# Substitutions in a minibinder against a Methanobrevibacter helix-turn-helix regulator

The target is a helix-turn-helix transcriptional regulator from Methanobrevibacter.

Target sequence: MALEEKLYGNQFERNIVGSAIKSISNKWTFYILKDLFLGKKRFTQFQENRPNLDNKSLSRCLKSMENNNLIEKKINNHETEYFLTSKGMKLNKILYELIIFALDTHDGDFYTNEEIMFIKETYIDILNL

Starting binder sequence: MKTFEETERRFLRRLARLVKKYGDDDARFELVKKFYSVIGLSPSDVDDVFDAIARRAAARVNELIKQ

The two are predicted to dock like this:
């Protein structure tokens, strides 16, 4: 029996932040998370207006998200549908801060203060904050 | 669990309230275009598809303003 297993059992986890980073590291993960918060749930819905997201890439992203317990799939009327788990829902604050970062670093005076407030209020609603 | 259709409807109602104060249809259309993509109802990078999506959204906003 390896020393690490003896000391900590089979569930040893050395770097919980590193594991969290890996769970969201696919380049499509936050796009799909946003879609799920908007209420999209089907494979074809995730591909809409995304010509660079082919079937193989989307399948790989969804499988990774499922393996990390961010989403679960359900069969409904012969269609596979995807839903956030309670763990996946906890990424809402991270997605919101990514949006705030993007707004704060956006070029120039493209949005007025009123428009920024509108964007923030809308995302608070979408993300259940 | 909310649906995309419900989410889109709520967004468009909020957007209608924001843009209603502009009497100019062109100004309202530009604001509709500006916000439609940022909320993740994003139009395509293909200009014709973008314009078609934005026109449909603007028409829906204009109907909501009339109510």
């Amino acid at each position: 029996m390896a020393l690490e297993e003896k000391l900590y059992g089979n569930q040893f986890e050395r770097n919980i932040v590193g594991s969290a980073i890996k769970s969201i590291s696919n380049k499509w993960t936050f796009y799909i998370l946003k879609d799920l918060f908007l209420g999209k749930k089907r494979f074809t819905q995730f591909q809409e207006n995304r010509p660079n997201l082919d079937n193989k890439s989307l399948s790989r992203c969804l499988k990774s998200m499922e393996n990390n317990n961010l989403i679960e799939k359900k069969i409904n009327n012969h269609e596979t549908e995807y839903f956030l788990t309670s763990k996946g829902m906890k990424l809402n604050k991270i997605l919101y801060e990514l949006i705030i970062f993007a707004l704060d670093t956006h070029d120039g005076d493209f949005y007025t203060n009123e428009e920024i407030m509108f964007i923030k209020e809308t995302y608070i609603d979408i993300l259940n904050l | 669990m909310k649906t995309f259709e419900e989410t889109e409807r709520r967004f468009l109602r909020r957007l209608a309230r924001l843009v209603k104060k502009y009497g100019d249809d062109d100004a309202r259309f530009e604001l509709v275009k500006k916000f439609y993509s940022v909320i993740g109802l994003s139009p395509s990078d293909v200009d014709d598809v973008f314009d078609a999506i934005a026109r449909r959204a603007a028409a829906r906003v204009n109907e909501l303003i009339k109510q």

Every structure and outcome described here is a computational prediction, not a measurement.

## M1F, L18I and F35L

Changing the binder's M to F at position 1, L to I at 18 and F to L at 35 gives a mutant that scores far below the starting design. Originally, M1 has no stable partner, L18 in helix 1 rests on target E114 and F118, and F35 in helix 2 covers target E115, F118 and I119. The mutant cannot be placed reliably, so poorer packing around target F118 is only an inference.

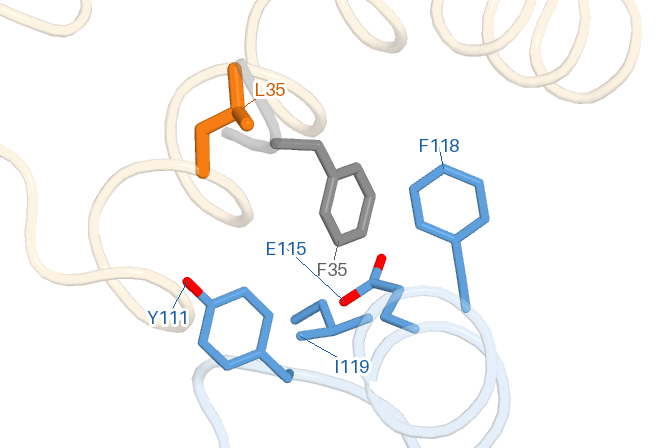
F to L at position 35, overlaid on the earlier pose, with the old side chain gray, the new orange, and target Y111, E115, F118 and I119 blue. Throughout, dashed lines are the polar contacts of just the one model drawn; the description keeps to bonds found in a majority of the models.

## R10G, F11Y, R14N and F35Y

This mutant carries R to G at position 10, F to Y at 11 and 35, and R to N at 14, and scores far below the start. Its placement is uncertain. The substitutions remove two arginines that form salt bridges with target D125 and add hydroxyls to two rings lying against target F118, plausibly harming both charge pairing and nonpolar packing.

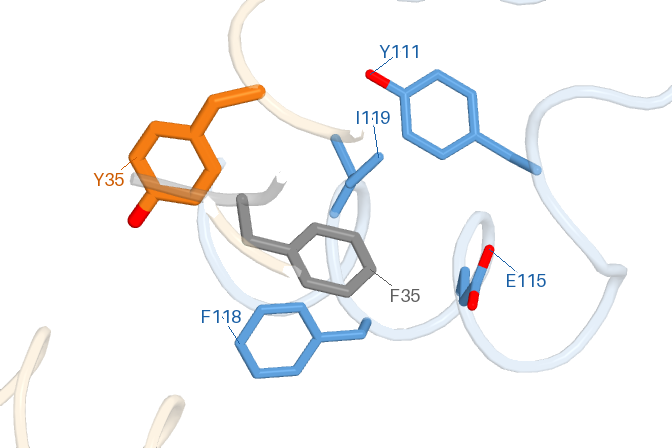
F to Y at position 35, overlaid on the earlier pose, beside target Y111, E115, F118 and I119.

## F4D, R10S, Y22L and I39F

With F to D at position 4, R to S at 10, Y to L at 22 and I to F at 39, the design again scores far below the start. Beforehand, binder F4 lies across target L38, G39 and K40, R10 pairs with target D125, Y22 grazes target E114, and I39 meets target T122 and Y123. No dependable pose emerges to show which disruption matters most.

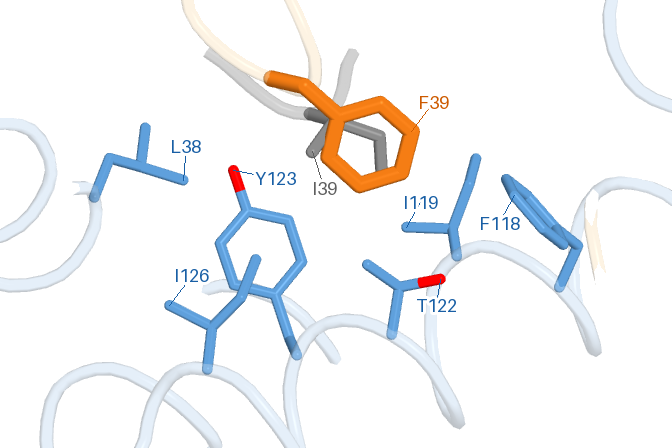
I to F at position 39, near target L38, I119, T122 and Y123.

## R10N, K34D and I39V

Substituting R to N at position 10, K to D at 34 and I to V at 39 yields a mutant scoring below the start. Binder N10 loses the salt bridge to target D125. Binder D34 gives up the lysine's bridge to target E115 and hydrogen bond to the target F110 backbone, and an acid probably suits this acidic region poorly. The smaller V39 keeps target T122 but loses Y123.

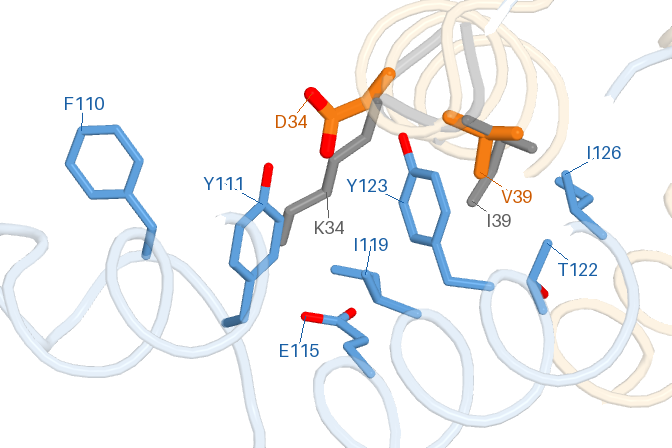
I to V at position 39 and K to D at 34, with target F110, Y111, E115, T122 and Y123.

## F11D, R14K, Y22F and S44R

The combination of F to D at position 11, R to K at 14, Y to F at 22 and S to R at 44 scores far below the start. Binder F11 and R14 originally share target F118, while S44 sits against target N49. Burying an aspartate beside that aromatic ring is probably costly, although there is no trustworthy pose to confirm it.

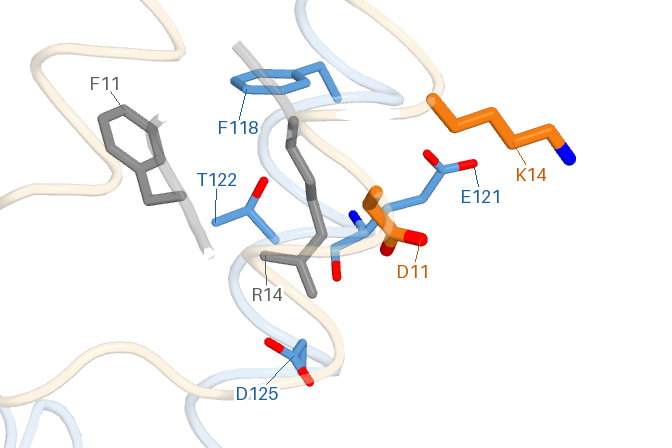
R to K at position 14 and F to D at 11, overlaid on the earlier pose, with target F118, E121, T122 and D125.

## R10A, Y22W, F35N and I53V

Here R to A at position 10, Y to W at 22, F to N at 35 and I to V at 53 together score far below the start. The model finds no convincing arrangement. Alanine cannot form a salt bridge with target D125, and a small, polar asparagine seems a poor replacement for the ring covering target F118 and I119.

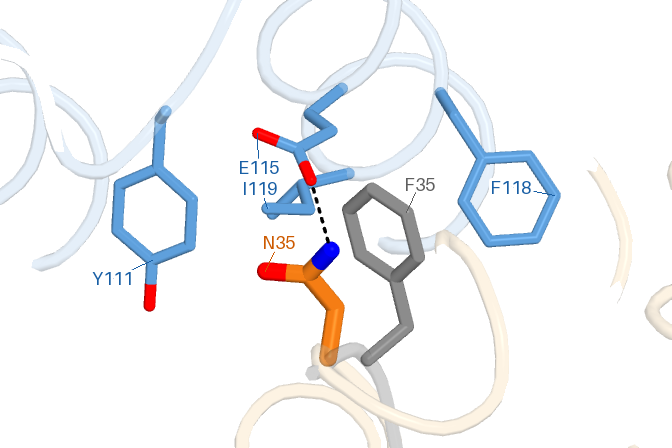
F to N at position 35, facing target Y111, E115, F118 and I119.

## M1I, F4I and G40M

A mutant with M to I at position 1, F to I at 4 and G to M at 40 scores above the start and becomes the best design so far. In the binder's N-terminal loop, I1 gains a hydrophobic contact with target M89. I4 still covers target L38, G39 and K40, though its backbone hydrogen bond to G39 disappears, and M40 only brushes target L38.

Elsewhere, binder T7 reaches target I126, and the backbones of binder V38 and I39 gain hydrogen bonds to target K34, while I39 loses its bond to target Y123. The gains presumably outweigh the losses, but no substitution can be credited alone. All three are carried forward.

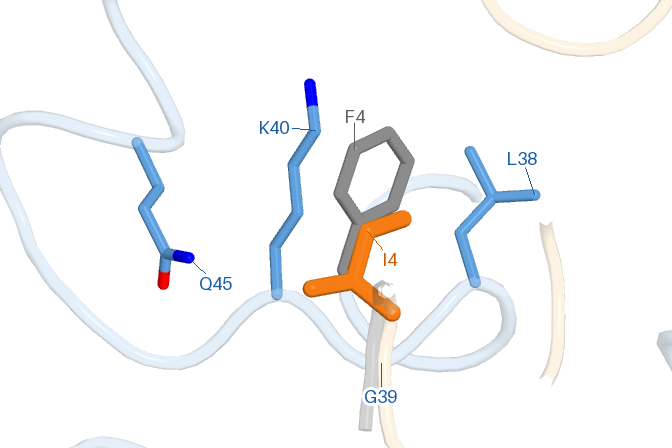
F to I at position 4, beside target L38, G39, K40 and Q45.

## R10N, I39F and V49T

Introducing R to N at position 10, I to F at 39 and V to T at 49 leaves the mutant scoring far below the best design so far. Binder F39 adds contacts with target F118 and I119, but its neighbour V38 loses I119, and N10 forfeits the bridge to target D125. The ring's broader packing apparently does not compensate.

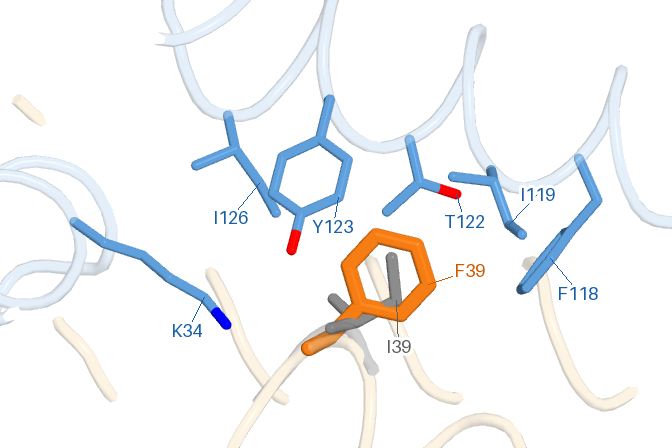
I to F at position 39, among target K34, F118, I119, T122 and Y123.

## I1F, I39F and S44L

With I to F at positions 1 and 39 and S to L at 44, the mutant scores below the best design so far. Binder F1 loses target M89, and L44 finds no lasting partner. F39 shifts from target T122 and Y123 to L38 and I126, suggesting that the ring fits the isoleucine's site awkwardly.

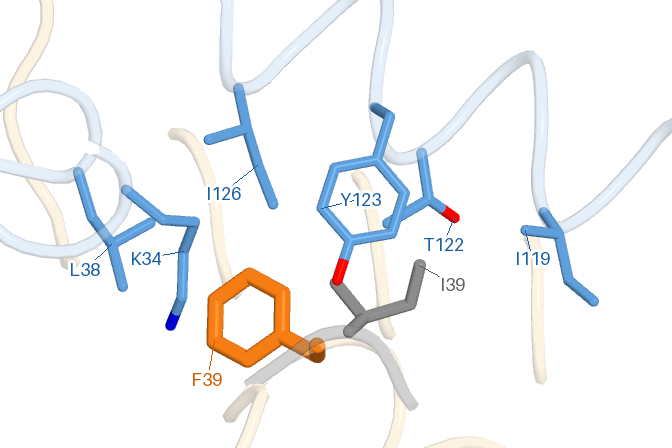
I to F at position 39, with target L38, T122, Y123 and I126.

## T3I, R10Y, F11I and V49H

The mutant bearing T to I at position 3, R to Y at 10, F to I at 11 and V to H at 49 scores far below the best design so far. Binder Y10 hydrogen-bonds to target D125 but lacks a complementary charge, and I11 leaves target F118 for L38, T122 and I126. Binder H49 gains target P51, while I1 loses target M89. The new contacts seem worth less than the old.

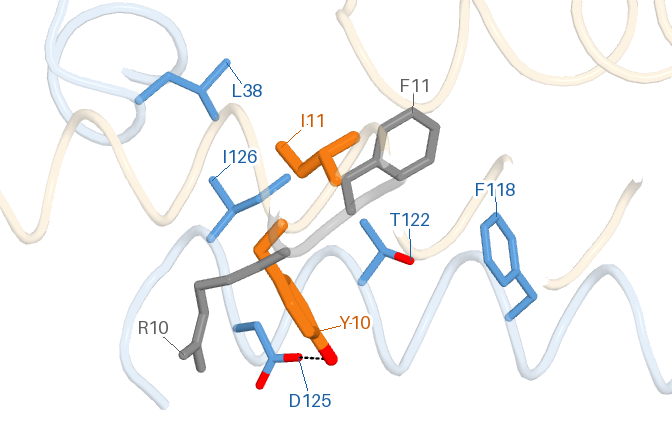
F to I at position 11 and R to Y at 10, with target L38, F118, T122, D125 and I126.

## T7V, L15M, K21E and D45N

Together, T to V at position 7, L to M at 15, K to E at 21 and D to N at 45 score below the best design so far. Binder V7 still touches target L38 but has no hydroxyl to bond with its backbone, and E21 loses the salt bridge to target E114. Since M15 stays on target F118, these polar losses are the likelier explanation.

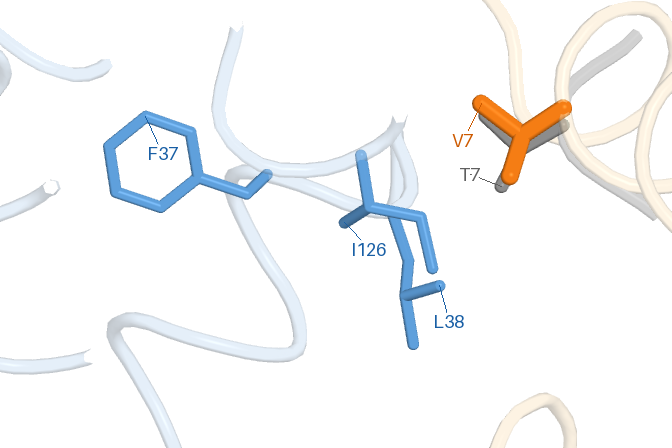
T to V at position 7, near target F37, L38 and I126.

## K2R, I4F, P43T and A52E

Changing K to R at position 2, I to F at 4, P to T at 43 and A to E at 52 produces a mutant that scores above the best design so far and replaces it. Binder R2 keeps the hydrogen bond to the backbone of target D125 and adds a salt bridge to its side chain, giving up a bond to target N128. The restored F4 covers the same residues as I4, T43 only skims target N49, and E52 has no consistent partner.

Binder R14 also bridges to target D125, while M40 and V46 settle against target L38 and P51, respectively. Better charge pairing around D125 may contribute, but its effect is not isolated. All four substitutions are kept.

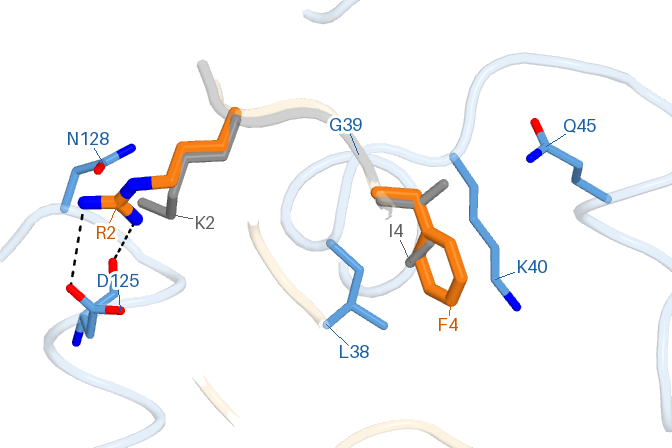
I to F at position 4 and K to R at 2, with target L38, G39, K40, D125 and N128.

## T3S, R14K and I39F

This mutant combines T to S at position 3, R to K at 14 and I to F at 39, and scores far below the best design so far. Binder S3 remains peripheral. K14 retains target F118 and D125 but loses the packing and hydrogen bond that arginine makes with target T122. F39 also leaves T122, along with target I119 and Y123, so the two losses may compound.

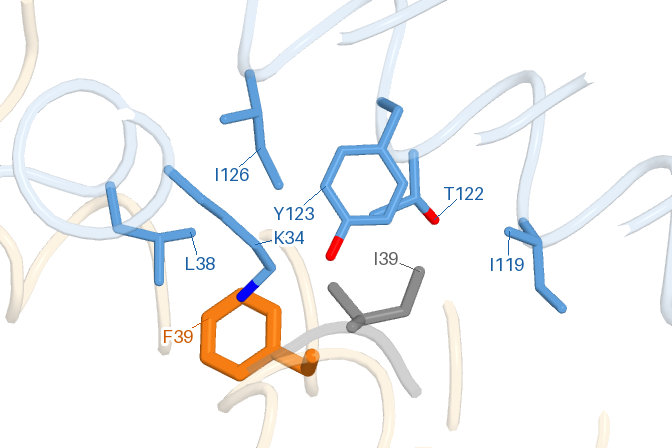
I to F at position 39, beside target L38, I119, T122, Y123 and I126.

## I1M, I39L, D47G and A54V

After I to M at position 1, I to L at 39, D to G at 47 and A to V at 54, the mutant scores below the best design so far. Binder M1 preserves contact with target F37 and M89, and the two helix 3 positions stay off the interface. L39 trades target I119, T122 and Y123 for L38, suggesting that branching matters as well as size. Glycine might also destabilize helix 3.

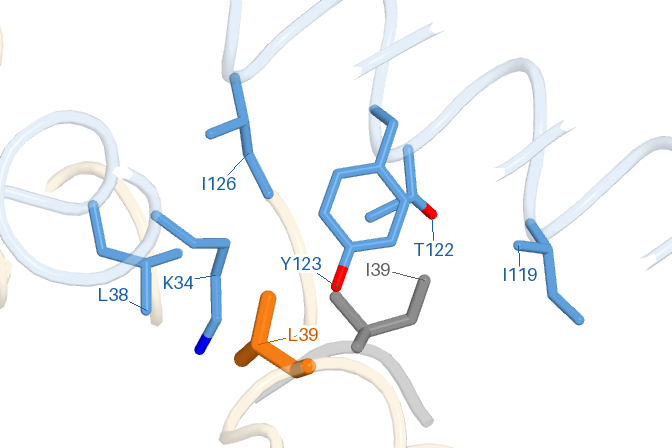
I to L at position 39, with target L38, I119, T122 and Y123.

## K21D, I39F, L41F and T43S

The set of K to D at position 21, I to F at 39, L to F at 41 and T to S at 43 scores far below the best design so far. In its loop, binder F41 spreads over target Y31, K34, L95, I99 and Y123. However, D21 loses the bridge to target E114, and F39 again moves toward target L38 and I126, changes that may outweigh the added packing.

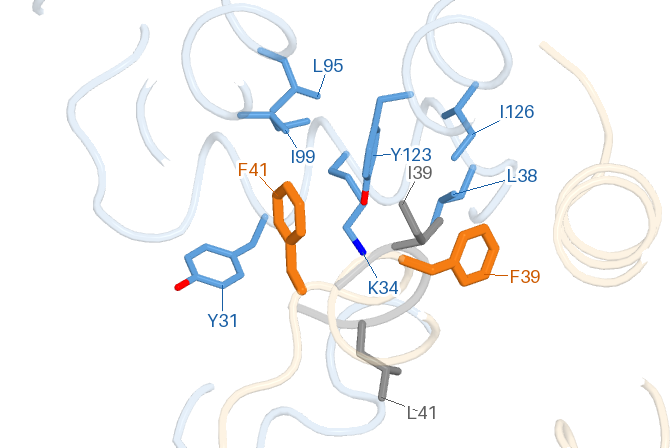
I to F at position 39 and L to F at 41, with target Y31, K34, L38, L95, I99 and Y123.

## T3S, I39F and N62K

Combining T to S at position 3, I to F at 39 and N to K at 62 gives a mutant scoring below the best design so far. Binder F39 withdraws from target I119, T122 and Y123, and K62 makes no persistent contact. The drop is milder than when the same S3 and F39 accompany K14, which suggests that arginine at 14 is valuable, provided K62 has little effect.

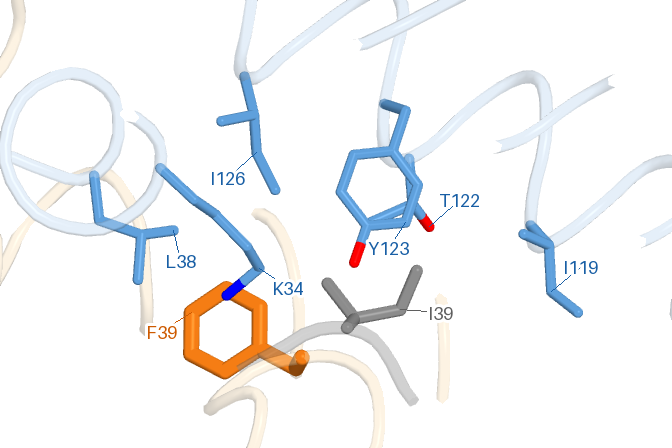
I to F at position 39, near target K34, L38, I119, Y123 and I126.

## I1V, F4Q, L15F and V46W

With I to V at position 1, F to Q at 4, L to F at 15 and V to W at 46, the mutant scores far below the best design so far. Binder V1 and F15 keep their predecessors' partners, but the polar Q4 exchanges packing against target L38 for a hydrogen bond to target Q45. W46 moves from target P51 to N49, and binder I39 loses target I119. Reduced nonpolar packing may contribute, though the contacts do not clearly explain so large a drop.

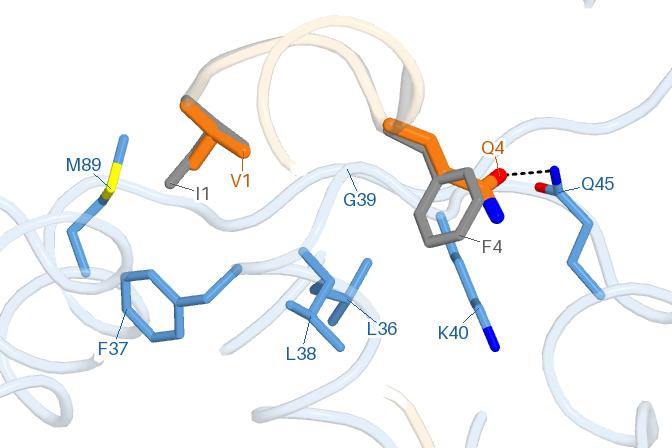
I to V at position 1 and F to Q at 4, with target F37, L38, G39, K40, Q45 and M89.

## The overall best design

The best design is the mutant that introduces R2, T43 and E52 and restores F4, while inheriting I1 and M40. It scores far above the start, and its interface is predicted with confidence.

Final binder sequence: IRTFEETERRFLRRLARLVKKYGDDDARFELVKKFYSVIMLSTSDVDDVFDEIARRAAARVNELIKQ

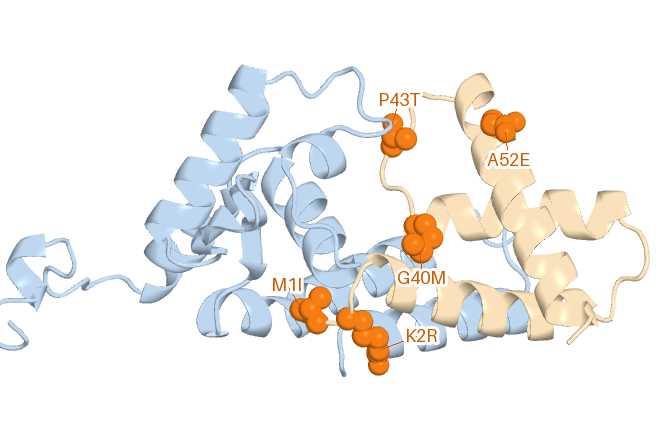
The whole final complex, with the target pale blue, the binder pale orange and side chains that differ from the start as orange spheres.

## What the predictions favor for this target

Because substitutions always arrive in groups, preferences at single positions are inferences. The predictions favor a hydrophobic centre, with binder F11, L15, L18 and F35 surrounding target F118, and V38 and I39 against target I119. Isoleucine appears best suited to position 39, where it also reaches target T122 and Y123; every mutant with V, L or F there scores below its parent.

Around this centre, the predictions favor positive side chains facing the target's acids: arginines at binder positions 2, 10 and 14 for D125, and lysines at 21 and 34 for E114 and E115, respectively. The N-terminus is suited by an aliphatic residue at position 1 against target F37 and M89, a hydrophobic one at 4 against target L38, and a threonine at 7 to bond with the L38 backbone. The binder backbone at 38, 39 and 41 is best kept within hydrogen-bonding reach of target K34.

The changes to avoid are polar residues at binder positions 4, 11 and 35, removal of the arginines at 10 and 14, and acids at 21 or 34. Larger side chains that gain new contacts while displacing established ones are not expected to improve binding.